# Designing a minibinder for a Longimicrobium helix-turn-helix protein

The target was a helix-turn-helix domain-containing protein from Longimicrobium sp.

Target sequence: MMDGDMTWDEYMARRLQEPGYAAAHAVGRPFSNLTLNVWSLRETKGVTQEQLAEAAKTTRRRIASIERDEVNPTLLTISRIAFALGVTASDLLAEPDKAVIASARAVVEARIATWSVRRRGARGLLDEAEKQSKAPAARRRRAAA

Starting minibinder: SEEADYLRASVLALMREDPAFARRILALYEEMVSTLEDPEEDREFVAILKSAVERVEREEAAQ

Every structure and outcome here was predicted by a model, and none was tested at the bench.

## 1. A13→L and F45→H

We began with A13→L and F45→H, and the computed verdict was strongly detrimental. In the parent, meaning the best design so far, A13 sat against target L36, while F45 in helix 3 lay against target R111, I112 and W115. The variant had no reliable placement on the target. Leucine may have crowded the first site, or polar histidine may have suited the second poorly. We kept the parent.

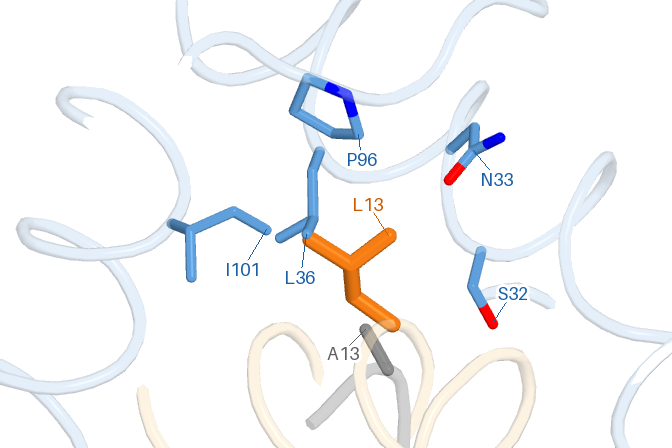
A13→L laid onto the parent's pose near target S32, L36 and I101, with the old side chain gray, the new one orange and target residues blue. Dashes in these pictures mark polar contacts in a single prediction; the text goes by what most predictions agree on, which may be fewer bonds.

## 2. E17→Y and E57→Q

Under E17→Y and E57→Q, interaction with the target was predicted to be heavily disfavoured. The binder's E17 had rested against target R29, whereas E57 had no consistent partner. The model could not settle on a complex, so I can only suggest that tyrosine was too bulky there. Neither swap stayed.

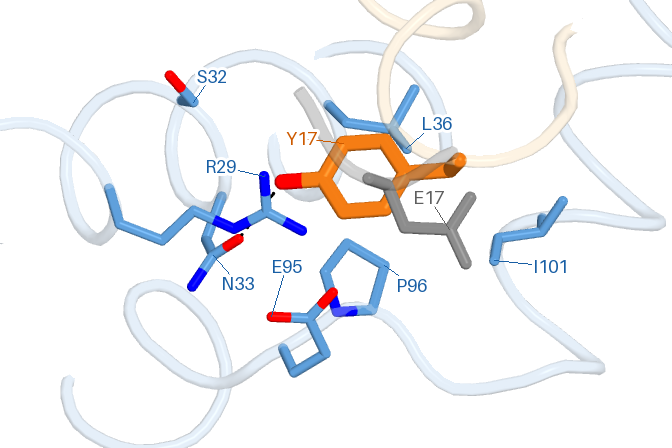
E17→Y near target R29, N33 and E95.

## 3. V11→I

With V11→I, the modelled interaction suffered. Both side chains touched target V108 from helix 1, but elsewhere the binder's R16 stopped packing against target G28, and its D42 lost a salt bridge to target R119. Despite new contacts with target W8 and Y11, the extra carbon perhaps disturbed a snug fit. Valine remained.

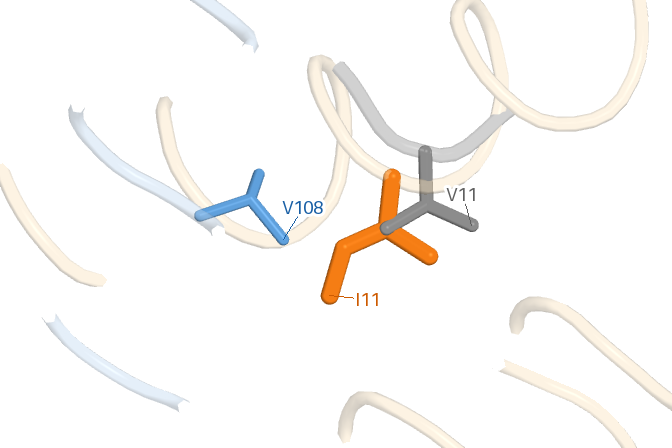
V11→I beside target V108.

## 4. A9→L

With A9→L applied, predicted binding was sharply reduced. The alanine in helix 1 had only grazed target T35, E67 and R68. Leucine reached target W39, but the binder shifted, separating its D5 from target R68 and its L7 from target V107. One new hydrophobic contact apparently came at the expense of the wider fit, and the parent stood.

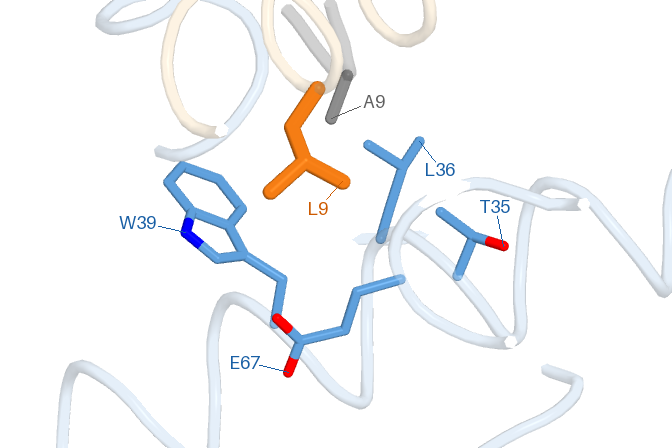
A9→L near target T35, L36, W39 and E67, with the old binder laid onto the new pose.

## 5. E2→L and R16→L

With E2→L and R16→L, the binder's predicted hold loosened drastically. Its E2 had touched target Q49. Its R16 had hydrogen-bonded to the target's G28 backbone and S32, and formed a salt bridge with target D69. No dependable pose emerged. A leucine side chain can make none of those polar bonds, which makes R16→L the likelier culprit, though it was never tried alone. Both were dropped.

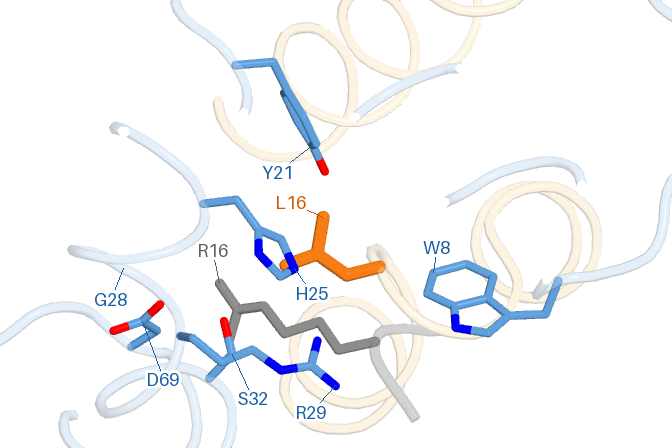
R16→L near target G28, S32 and D69.

## 6. D18→W and Y29→W

Next came D18→W and Y29→W, computed to be highly detrimental. The binder's D18, in the loop after helix 1, had paired with target R105, while its Y29 had no lasting contact. The variant could not be placed with confidence. Losing the charge pair may have mattered, as may accommodating two large rings. The parent carried on.

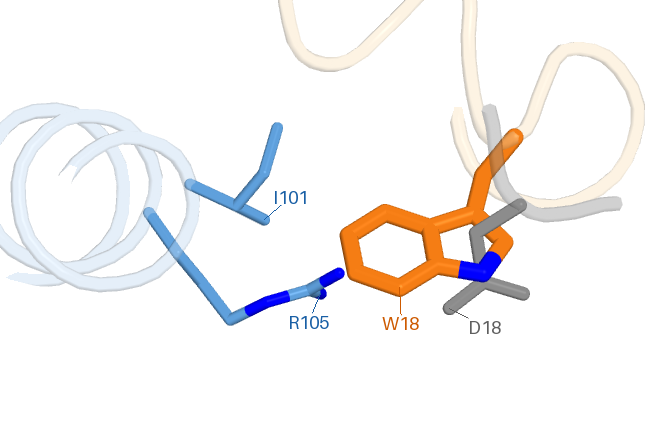
D18→W laid onto the parent's pose near target I101 and R105.

## 7. E2→D and V56→Q

Under E2→D and V56→Q, binding was expected to be strongly disfavoured. The binder's E2 had met target Q49, and V56 in helix 3 had leaned on target Y21. No convincing complex replaced that arrangement. Aspartate shortened one side chain and glutamine made a hydrophobic one polar, so either could have been responsible. We took neither forward.

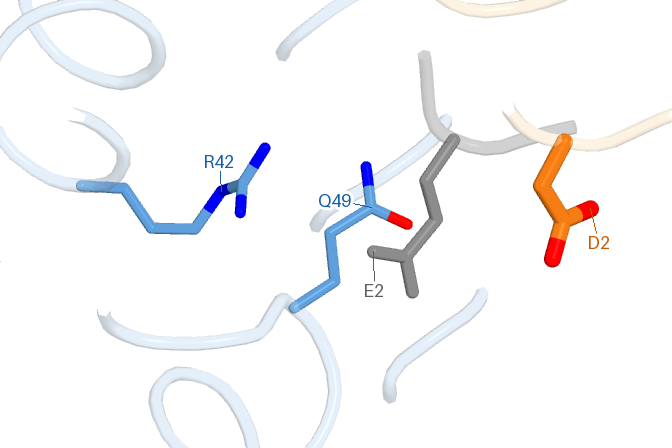
E2→D near target R42 and Q49.

## 8. R8→Q and L14→V

With R8→Q and L14→V, the predicted interaction benefited. The binder's R8 had formed a salt bridge with target E70, but also sat close to the positive target R68. Neutral glutamine hydrogen-bonded to E70 and to the backbone of R68, plausibly keeping a polar link without the repulsion.

At binder position 14, valine still touched target R105 but exchanged V108 for A104. The swaps came together, so I cannot divide the credit. This variant became the parent.

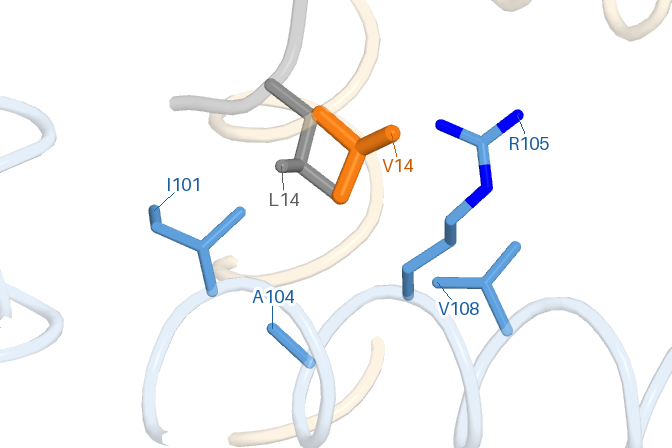
L14→V near target A104, R105 and V108.

## 9. D42→G and F45→W

With D42→G and F45→W applied, modelled binding fell steeply. In helix 3, D42 had bridged to target R111 and R118 and touched W115, while F45 covered target R111, I112 and W115. The variant found no trustworthy pose. Glycine removed the charge and tends to destabilize helices, and tryptophan may have been too large. Both were discarded.

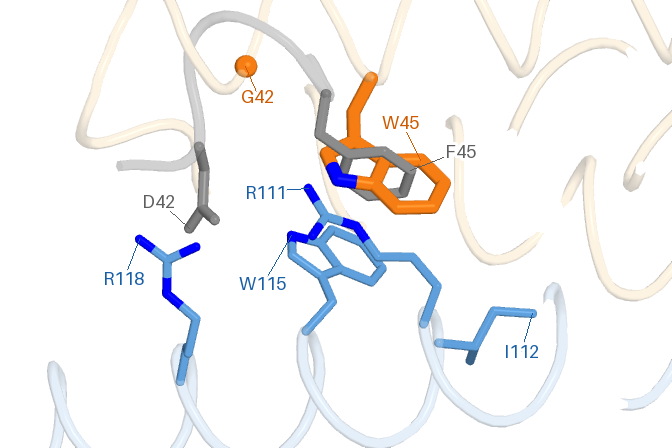
F45→W and D42→G near target R111, I112, W115 and R118.

## 10. E2→D and F21→R

With E2→D and F21→R, the computed hold became far looser. In this parent, E2 touched target W39 and paired with R42, though near the like-charged E43. F21 in helix 2 lay against target R105, V108 and E109. The variant's position was left unresolved. Aspartate may have lacked reach, or arginine may have fitted badly beside a valine and another arginine. The parent was retained.

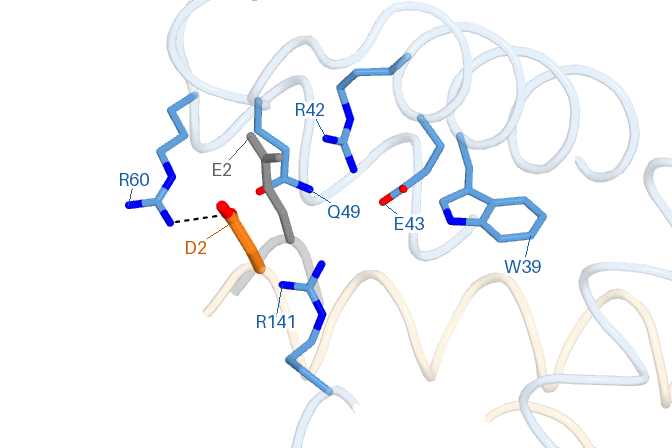
E2→D near target W39, R42, E43 and Q49.

## 11. V14→L and A20→E

For V14→L and A20→E, the computed verdict was beneficial. Restoring leucine gave up target A104 and recovered V108, with R105 still in contact. Binder position 20, in helix 2, made no regular contact before or after, while the binder's D38 gained a salt bridge to target R119.

The longer leucine may have covered the hydrophobic surface better, although an indirect effect of glutamate was also possible. This became the parent, differing from the start only by R8→Q and A20→E, so the progress had not required valine.

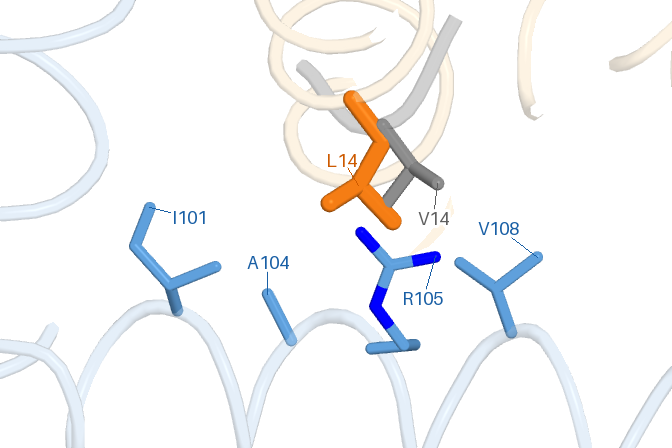
V14→L near target A104, R105 and V108.

## 12. D5→Y and F45→Y

Under D5→Y and F45→Y, the modelled interaction was severely disfavoured. D5 in helix 1 had formed a salt bridge with target R68, and F45 still occupied the target's R111, I112 and W115 patch. No credible pose remained. One tyrosine removed a charge, and the other may have put a hydroxyl into a largely nonpolar contact. We stayed with the parent.

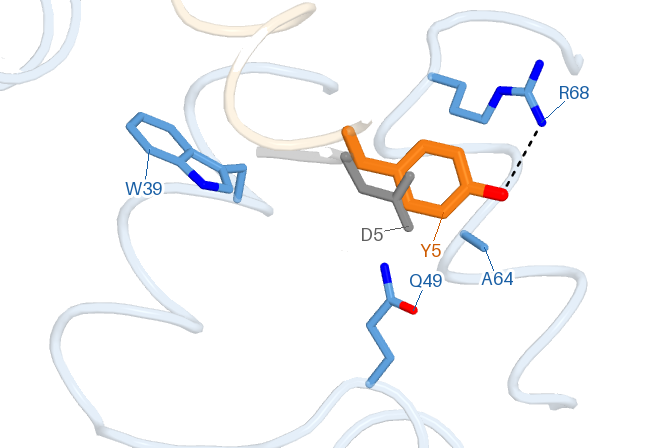
D5→Y near target W39, Q49 and R68.

## 13. S10→L and E17→D

With S10→L and E17→D, the predicted interaction suffered badly. The binder's S10 had touched target A104, and leucine added W39 and V107. Its E17 had lain against target R29, near the negative E95, and aspartate formed a salt bridge with R29.

Those contacts looked attractive, but the binder moved, and its Q8 and R16 lost hydrogen bonds to the backbones of target R68 and G28, respectively. I suspect leucine's bulk displaced helix 1, though the pair did not isolate that. Neither swap was kept.

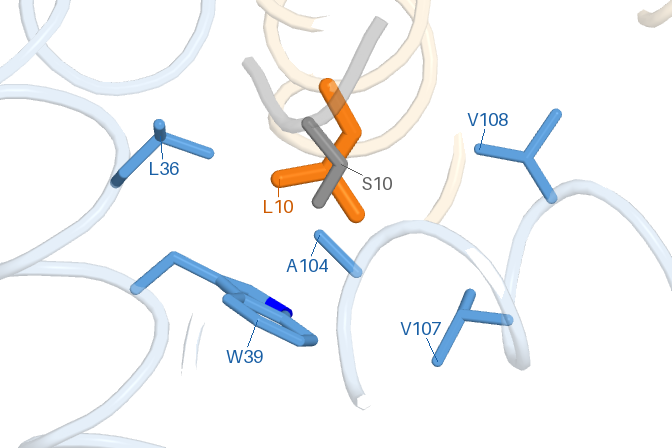
S10→L near target W39, A104 and V107.

## 14. R24→Y and V46→L

With R24→Y and V46→L applied, predicted binding was greatly reduced. At position 24 in helix 2, a salt bridge to target E109 gave way to a ring against target I112. The binder's V46 had just brushed target W115, and leucine made no persistent contact. The pose changed, and the binder's D38 lost target R119. The new packing may have been poor compensation for those charge pairs, and the parent stood.

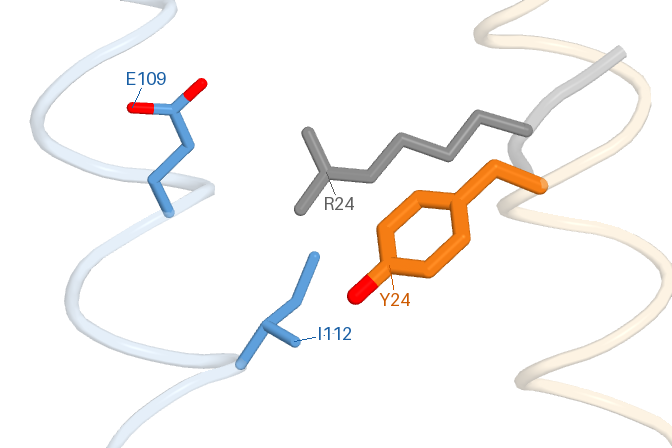
R24→Y near target E109 and I112.

## 15. E17→Q

With E17→Q, the binder's predicted hold tightened. Glutamine, at the end of helix 1, still rested against target R29 but no longer brought a negative charge near target E95. Removing that repulsion while preserving size was a plausible explanation, since the earlier tyrosine and aspartate had both altered the shape.

The binder's M15 and P19 also gained contacts with target Y21, and its E59 hydrogen-bonded to target H25, although links to target R119 and R15 were lost. This single swap gave us the new parent.

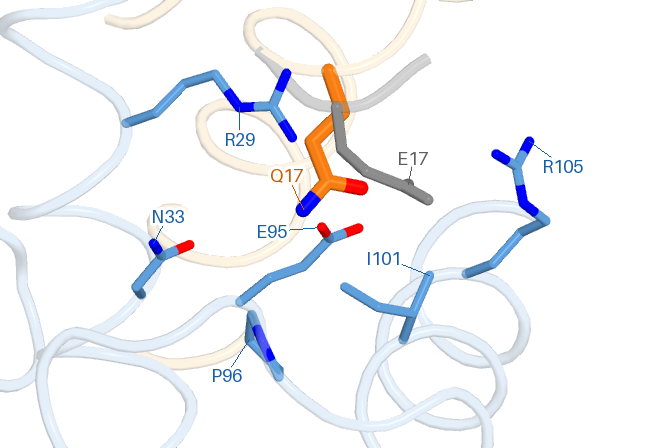
E17→Q near target R29, E95 and R105.

## 16. Y6→Q and L28→M

The computed verdict on Y6→Q and L28→M was detrimental. Y6 in helix 1 had lain against target W39 and V107 and hydrogen-bonded to the A104 backbone. Glutamine kept only W39. In helix 2, methionine touched target I112 and W115 just as leucine had. The contacts therefore pointed toward the missing ring, without proving it responsible. Both swaps were set aside.

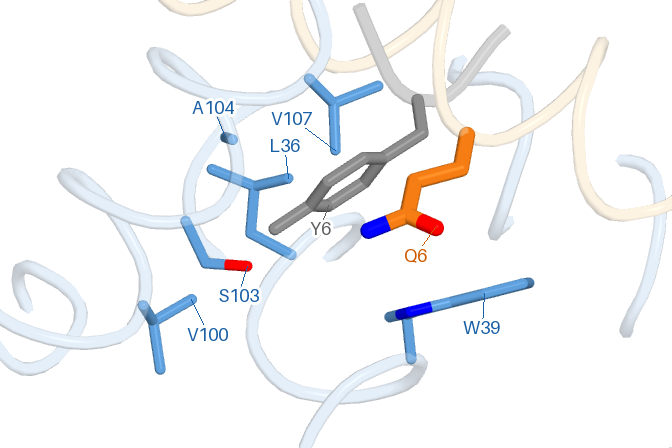
Y6→Q near target W39, A104 and V107.

## 17. A22→G

Under A22→G, the interaction was predicted to be disfavoured. The alanine in helix 2 had only skimmed target Y21, and glycine had no stable contact. The binder's M15 and P19 lost their links to Y21 as well, with the M15 backbone bonding to target H25 instead. Glycine may have made the start of this helix too flexible. Alanine stayed.

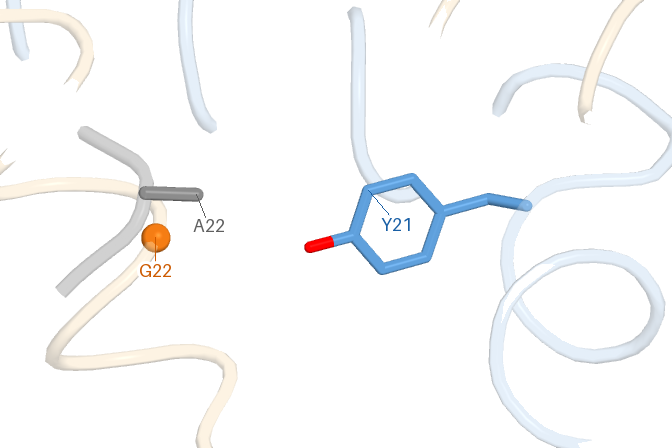
A22→G beside target Y21.

## What the predictions favoured

The best design came from round 15 and carried R8→Q, E17→Q and A20→E. It was predicted to bind far better than the start, with a confidently modelled interface.

Final minibinder: SEEADYLQASVLALMRQDPEFARRILALYEEMVSTLEDPEEDREFVAILKSAVERVEREEAAQ

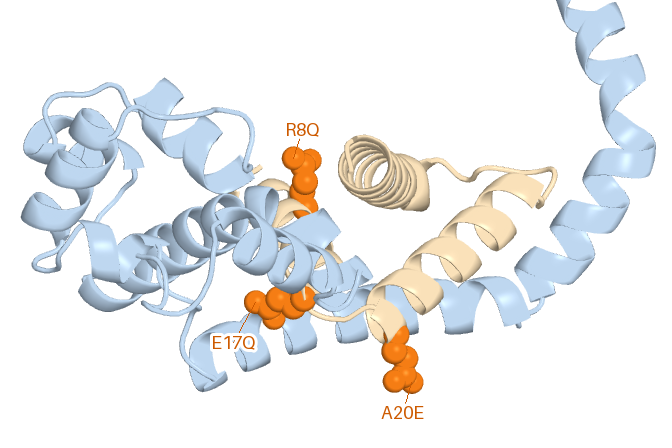
The whole final complex, with the target pale blue, the binder pale orange and side chains that differ from the start as orange spheres.

The predictions favoured closely fitted hydrophobic side chains along the target's V107 to W115 stretch. The binder's L7, V11, L14 and F21 gathered around target V108, while L28 and F45 covered target I112 and W115. Its aromatic Y6 spanned target W39 and V107.

Around that core, the favoured design matched charges: binder E2 with target R42, D5 with R68, R16 with D69, D18 with R105, R24 with E109, and D42 with R111 and R118. Where the target presented both signs together, near binder positions 8 and 17, the predictions preferred neutral glutamine, with the clearest evidence at 17.

They argued against extra bulk at binder positions 9 and 11, and against glycine at 22. More tentatively, because those swaps came in pairs, they favoured keeping positions 10 and 13 small, retaining phenylalanine at 45, and leaving the salt bridges intact. Above all, they discouraged adding a local contact at the cost of shifting the whole binder.